Engineer: The target is single-stranded DNA-binding protein from Eubacteriales: MNNITLIGRLINNPELNFIGESNNAVTSFTIAVSRNYKNKIGIVESDFIRIEFWGKRAEICAQYIQKGKLVAIEGSIRTDRYETSEGSYKYKTWVLGNEIKFLDHNKSSDKKYYESPQIFNESNESTSTNISDEELTF

The starting minibinder is: QEEYDEDENILEYLYEQFMEVLEDRKKKGGDGPDEELEREILRAFEKNIMNALDMDFDDETFLRFLKKFLKLLKKKQ

Analyst: Every structure and every effect on binding here is a computed prediction, not a measurement.

Engineer: Does E3->K/Y13->P/N48->R in the binder weaken or strengthen predicted binding?

Analyst: The starting binder has no reliable placement on the target, so its contacts are unknown. The swaps weaken predicted binding, and the mutant is equally hard to place. Proline may disrupt the first helix, but no contacts explain the result.

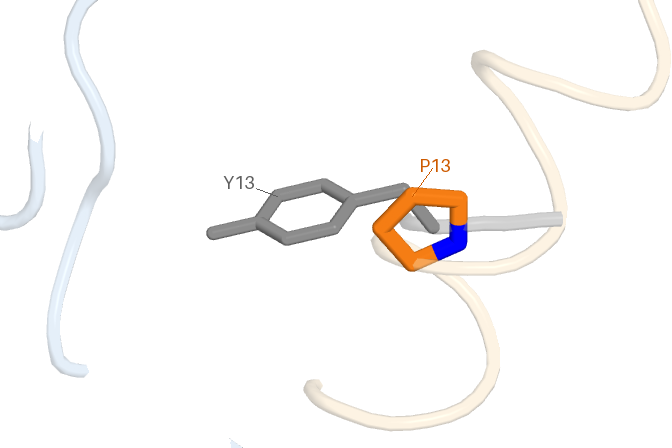
Y13->P, with the old side chain gray and the new one orange; target residues, blue in close-ups, are too distant to appear here. Throughout, dashed lines are the polar contacts of just the one model drawn; only those that persist from model to model count as bonds in the text.

Engineer: From the start again, is modelled binding stronger or weaker with I10->L/E12->K in the first helix?

Analyst: Weaker, by prediction. Neither version settles into a dependable position, so I can't separate the reshaped hydrophobic side chain from the charge reversal. The starting design remains the incumbent, our best so far.

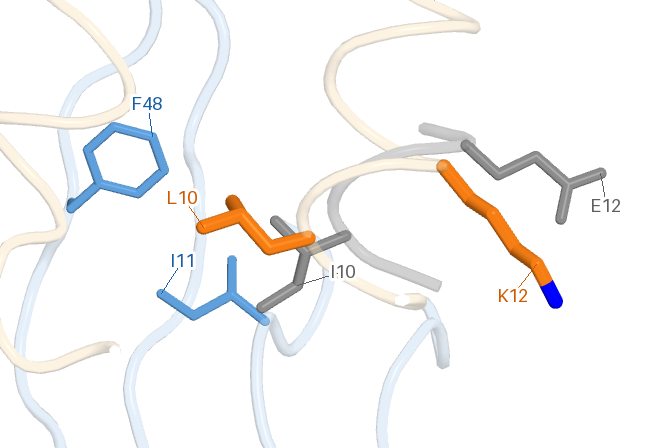
I10->L/E12->K, with target residues I11 and F48.

Engineer: How does F18->Y/V21->F/N51->R look for binding? These positions span the first two helices and have no known contacts.

Analyst: Promising: predicted binding improves, and this becomes the incumbent. The binder now has a defined position. Its Y18 rests against target I43, and its F21 against target I41 and I43, both in a loop. Binder R51 forms salt bridges with target E45 and D47 and a hydrogen bond to the backbone of S46. It also lies against target R35, a like charge that the nearby acids may offset. Aromatic rings covering isoleucines and an arginine meeting acids could both help, so no single swap gets the credit.

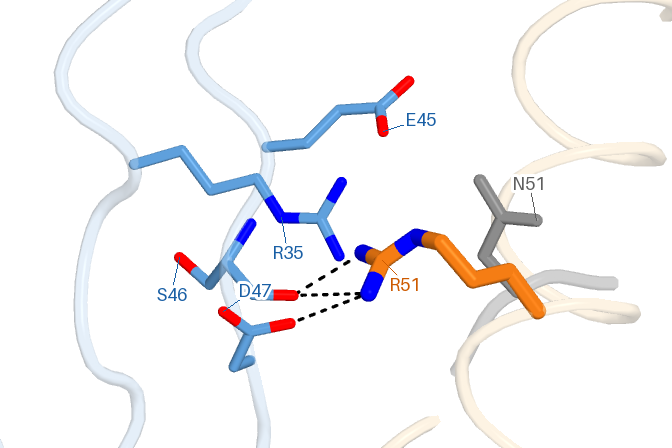
N51->R, with target residues R35, E45, S46 and D47.

Engineer: If we make E3->R/E6->M/E40->D, do we lose predicted affinity?

Analyst: Binder E6 hydrogen-bonds to target T30 and forms a salt bridge with target R50. Binder E40 only grazes target I41, and E3 has no lasting partner. Yes, predicted affinity falls sharply, and the mutant can't be placed reliably. Methionine can't replace the carboxylate's charge pairing, which is a plausible cause, though the other swaps may contribute.

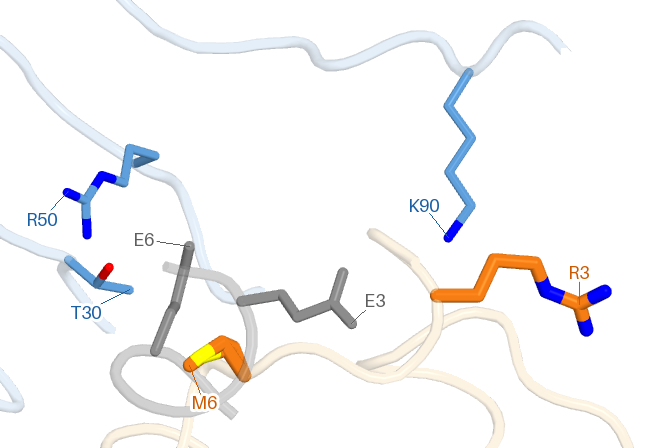
E6->M and E3->R, with target residues T30, R50 and K90.

Engineer: Is the E16->D/F21->L/I49->R mutant predicted to bind less well than the incumbent?

Analyst: Binder E16 pairs with target K67, F21 covers the target's two loop isoleucines, and binder I49 makes no persistent contact. Yes, it is predicted to bind far less well, with no trustworthy placement. Aspartate has less reach and leucine less surface, while arginine at 49 might disturb the binder's own fold.

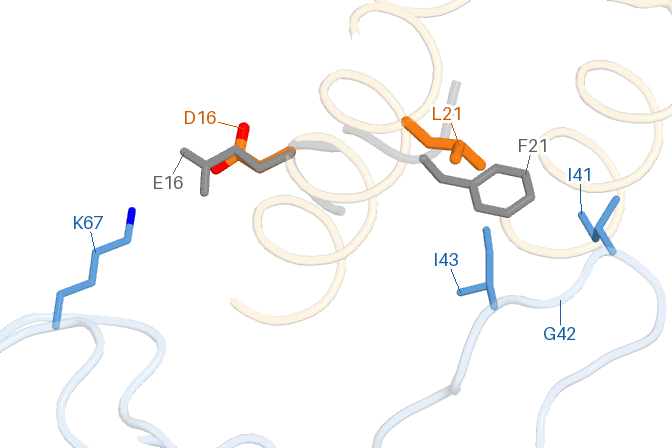
F21->L and E16->D, with target residues I41, G42, I43 and K67.

Engineer: True or false: Y18->R/F21->V is predicted to make it a weaker binder.

Analyst: Both rings lie against target I43, and F21 also meets target I41. True, it becomes much weaker in the prediction and loses its defined position. Both swaps remove rings from the same patch, which suggests that covering this hydrophobic loop matters.

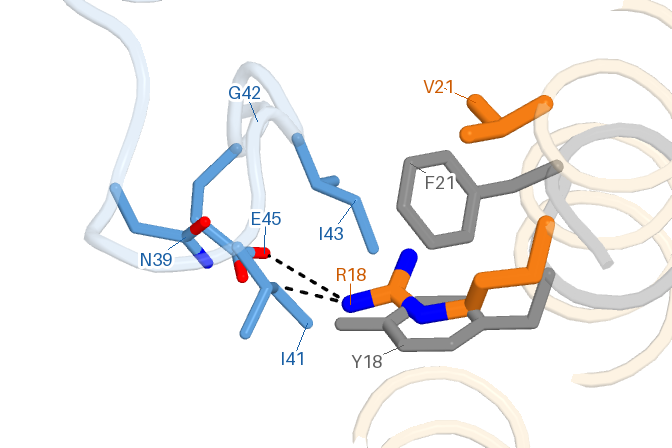
Y18->R/F21->V, with target residues N39, I41, G42, I43 and E45.

Engineer: Does E3->Y/A52->R weaken or strengthen computed binding?

Analyst: Binder E3 has no regular partner, while A52, in the second helix, sits against target F48. The pair weakens predicted binding. Y3 finds no partner either, and R52 only brushes F48. Elsewhere, binder Q17 loses its hydrogen bond to the target V44 backbone, and binder N48 and R51 stop packing against target E45 and R35, respectively. A long, charged side chain probably fits poorly where alanine was enough.

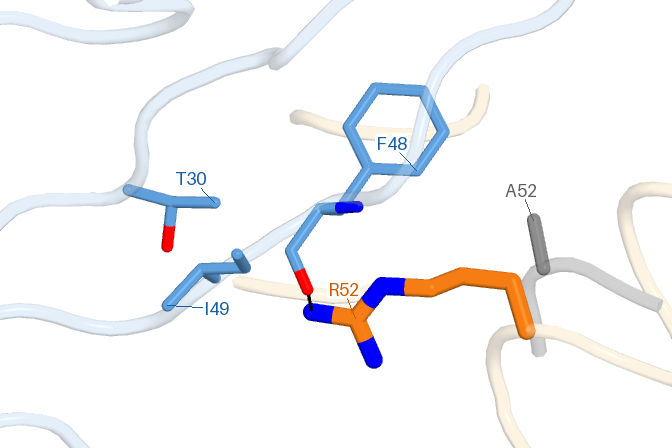
A52->R, with target residues T30, F48 and I49.

Engineer: Pick the word for modelled binding with E6->D/R25->K/R51->T: stronger or weaker?

Analyst: Binder E6 holds target T30 and R50, binder R51 bridges target E45 and D47, and R25 has no steady partner. Weaker is the prediction, and the binder shifts. D6 keeps the hydrogen bond but loses the salt bridge, while T51 and K25 hold nothing. Binder Q17 also loses its bond to the target backbone. The shorter side chains at 6 and 51 likely cost charge pairing on both helices.

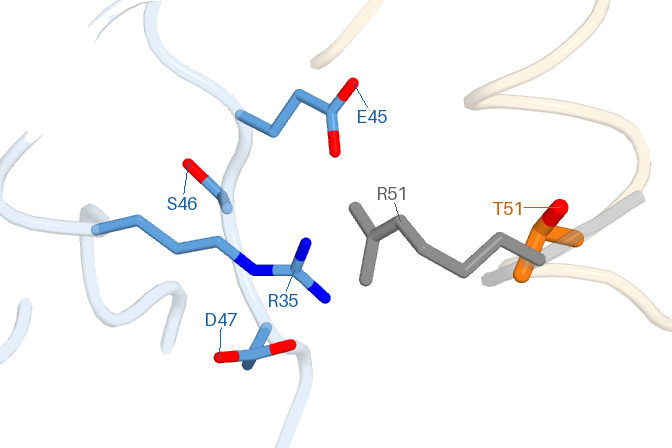
R51->T, with target residues R35, E45, S46 and D47.

Engineer: How does D5->R/L63->Q look for binding?

Analyst: Neither D5, in the binder's first helix, nor L63, in its third, touches the target consistently. It looks promising: modelled binding improves, and both swaps enter the incumbent. R5 forms a salt bridge with target E15, and neighboring binder E6 now packs against target R50 as well. Q63 stays out of contact, so replacing an acid with a base near E15 is the likelier explanation.

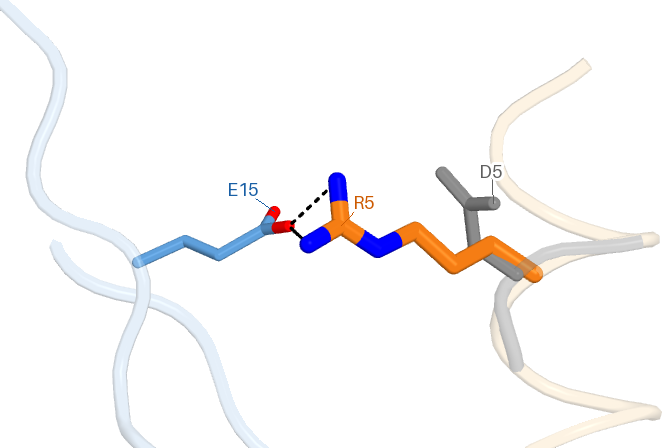
D5->R, with target residue E15.

Engineer: If we make E6->Y/P33->V, are we expected to lose affinity?

Analyst: Binder E6 engages target T30 and R50, whereas P33 sits in a binder loop without a regular partner. Yes, computed affinity falls. Neither new residue makes a lasting contact, and the binder moves: its D56 gains a salt bridge with target K90, but its I41 leaves the target's I41. The new bridge apparently doesn't make up for what is lost.

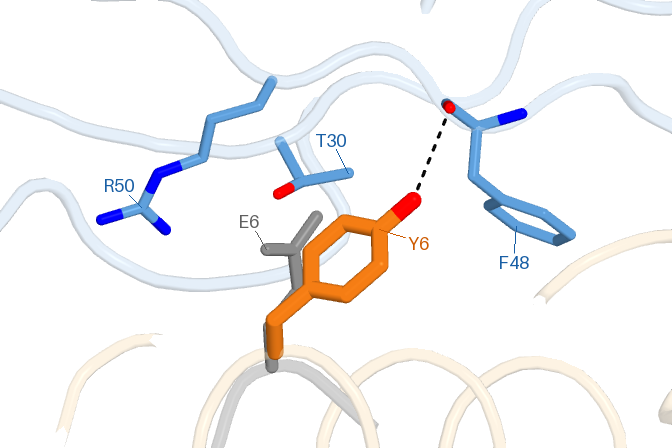
E6->Y, with target residues T30, F48 and R50.

Engineer: Is the E6->K/I10->L mutant expected to bind less well than the incumbent?

Analyst: Binder E6 has those same partners, and I10, a helical turn along, nestles against target I11 and F48. Yes, far less well by prediction, with no dependable placement. Lysine would put a positive charge beside target R50, so repulsion is plausible. But I10->L also appeared in an earlier losing mutant and may share the blame.

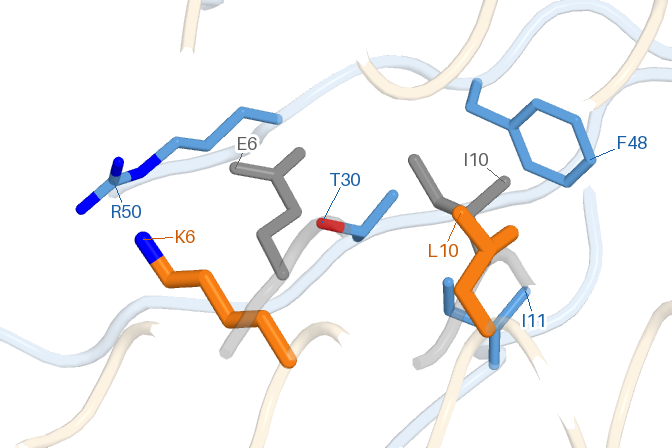
E6->K/I10->L, with target residues I11, T30, F48 and R50.

Engineer: True or false: E6->M/N9->A makes it a weaker binder, as modelled.

Analyst: Alongside E6's links to target T30 and R50, binder N9 lies against target I11 and N12. True, it is predicted to be weaker. M6 touches T30 without the hydrogen bond or the R50 bridge, and A9 keeps only I11. Binder Y13 gains a hydrogen bond to target S46, evidently too little to compensate. Nonpolar contact seems a poor substitute for glutamate's polar bonds.

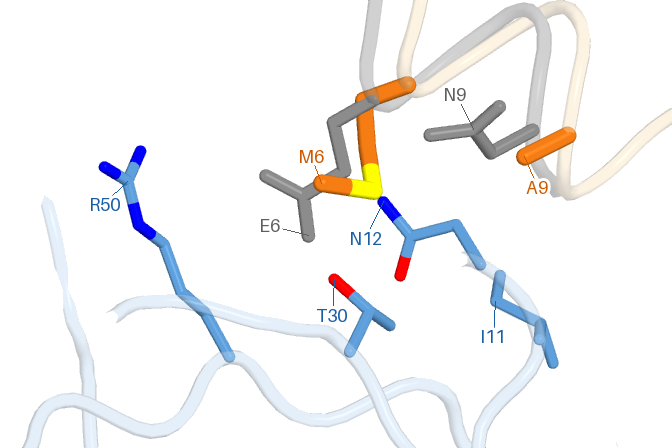
E6->M/N9->A, with target residues I11, N12, T30 and R50.

Engineer: Does E2->D/R5->V/L14->F weaken or strengthen modelled binding?

Analyst: Binder E2 has no stable contact, R5 pairs with target E15, and L14 leans on target F48. The swaps greatly weaken predicted binding and leave the placement uncertain. Valine can't form the salt bridge, and phenylalanine may be too bulky beside F48; either could be responsible.

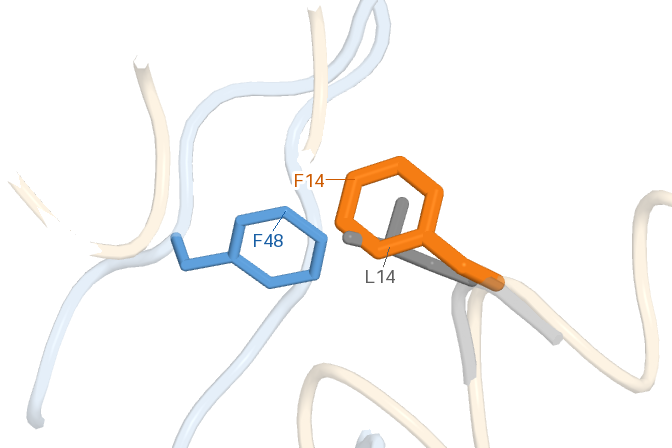
L14->F, with target residue F48.

Engineer: Is predicted binding stronger or weaker with L14->I/E20->D?

Analyst: Binder L14 meets target F48, and E20 has no consistent partner. Stronger, as modelled, so this is the new incumbent. I14 still meets F48, and D20 remains unengaged. Isoleucine branches closer to the backbone and might fit the ring better, but the contacts don't explain the gain.

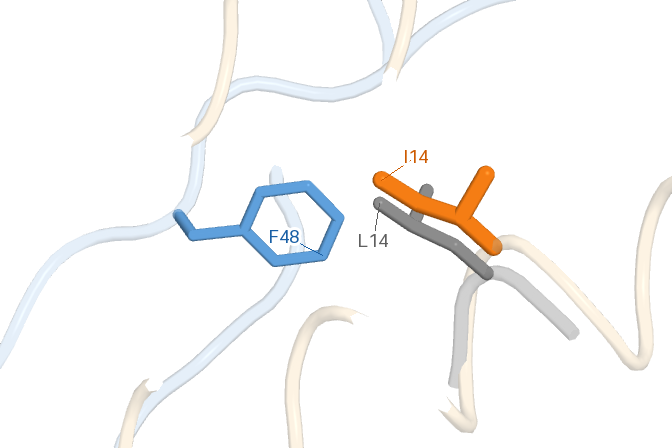
L14->I, with target residue F48.

Engineer: How does Q1->N/G32->R/L72->A look for binding?

Analyst: These sit at the binder's tip, in a loop and in the third helix, all without sustained target contact. Promising: predicted binding improves, and all three join the incumbent. The new residues don't engage the target either, so the reason is unclear.

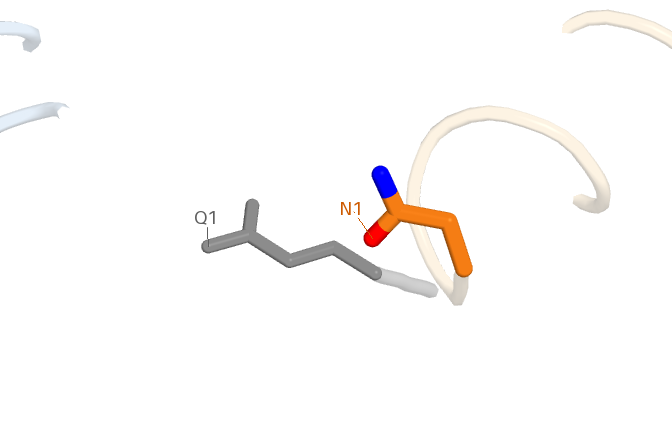
Q1->N, with no target residue near enough to be drawn.

Engineer: If we make I10->Y/E16->Q/I41->V, do we lose computed affinity?

Analyst: Binder I10 contacts target I11 and F48, E16 now only skims target K67, and the binder's I41 touches the target's I41. Yes, predicted affinity falls steeply, and no reliable placement remains. Tyrosine may crowd the space at 10. Since leucine also appeared there only in losing mutants, shape may matter, though neither swap came alone.

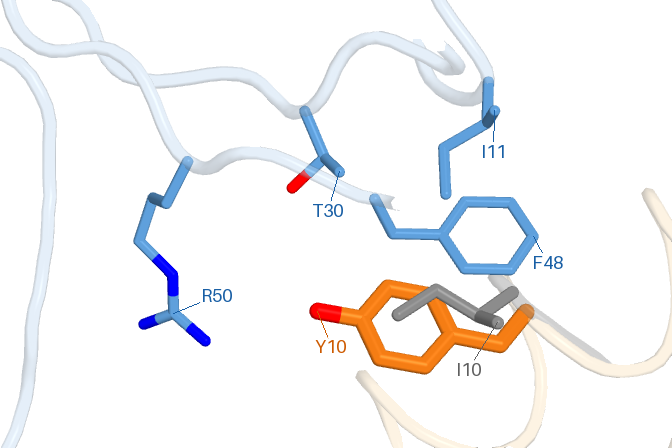
I10->Y, with target residues I11, T30, F48 and R50.

Engineer: Is the Y18->L/R51->L mutant predicted to bind less well than the incumbent?

Analyst: Binder Y18 now hydrogen-bonds to target N39 and covers target I41 and I43, while R51 holds target E45, D47 and the S46 backbone. Yes, it is expected to bind far less well. Neither leucine keeps a steady contact, and the binder shifts. Its F45 picks up target I43, but its Q17 and A44 lose their hold on that loop. Hydrophobicity alone apparently can't replace the reach and polar groups of this pair.

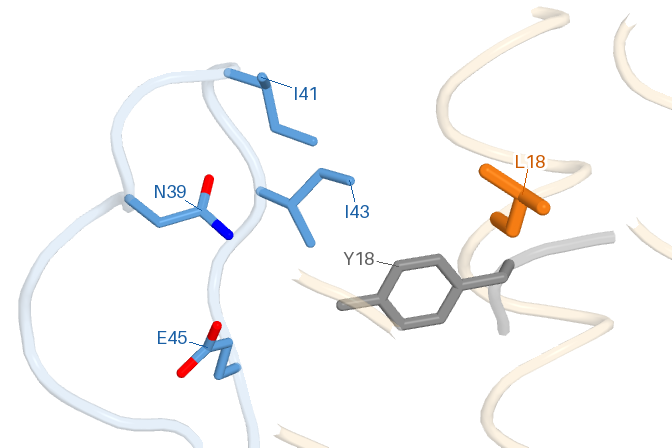
Y18->L, with target residues N39, I41, I43 and E45.

Engineer: True or false: E2->I/I14->A/E16->D is expected to make it a weaker binder.

Analyst: In this incumbent, E2 forms a salt bridge with target R50, despite lying near the like-charged target E15. Binder I14 rests on target F48, and E16 scarcely reaches target K67. True, predicted binding is much weaker, with no clear placement. Isoleucine removes a charge partner for R50, and alanine probably leaves a gap beside F48.

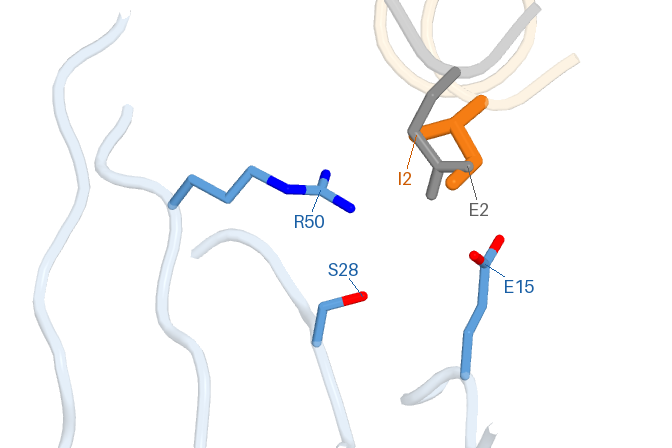
E2->I, with target residues E15, S28 and R50.

Engineer: Which design is best overall?

Analyst: The incumbent, carrying Q1->N/D5->R/L14->I/F18->Y/E20->D/V21->F/G32->R/N51->R/L63->Q/L72->A. It is predicted to bind far better than the start, with a confidently modelled interface. Its sequence is: NEEYREDENILEYIYEQYMDFLEDRKKKGGDRPDEELEREILRAFEKNIMRALDMDFDDETFQRFLKKFLKALKKKQ

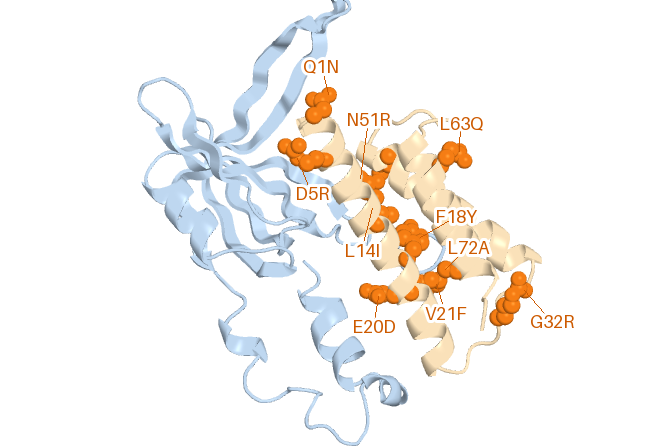
The whole final complex, with the target pale blue, the binder pale orange and side chains that differ from the start as orange spheres.

Engineer: What does this target want from a binder?

Analyst: The predictions favor two helices covering two hydrophobic patches. Around target I11 and F48, they favor binder I10, Y13 and I14, with a small alanine at 52. At the target's I41 and I43 loop, they favor aromatic Y18 and F21, supported by binder I41 and A44. Hydrogen bonds run from binder Y18 to target N39 and from binder Q17 to the target V44 backbone.

Matching charges surround those patches. Binder E2 and E6 pair with target R50, binder R5 with target E15, binder E12 with target K67, and binder R51 with target E45 and D47.

Every mutant combines swaps, so lessons about single positions are inferences. Still, the predictions argue against replacing glutamate at 6, even with aspartate, removing the rings at 18 and 21, or giving up arginine at 5 or 51. They also disfavor reshaping I10, putting proline at 13, going much larger or smaller at 14, and placing a bulky charged residue at 52.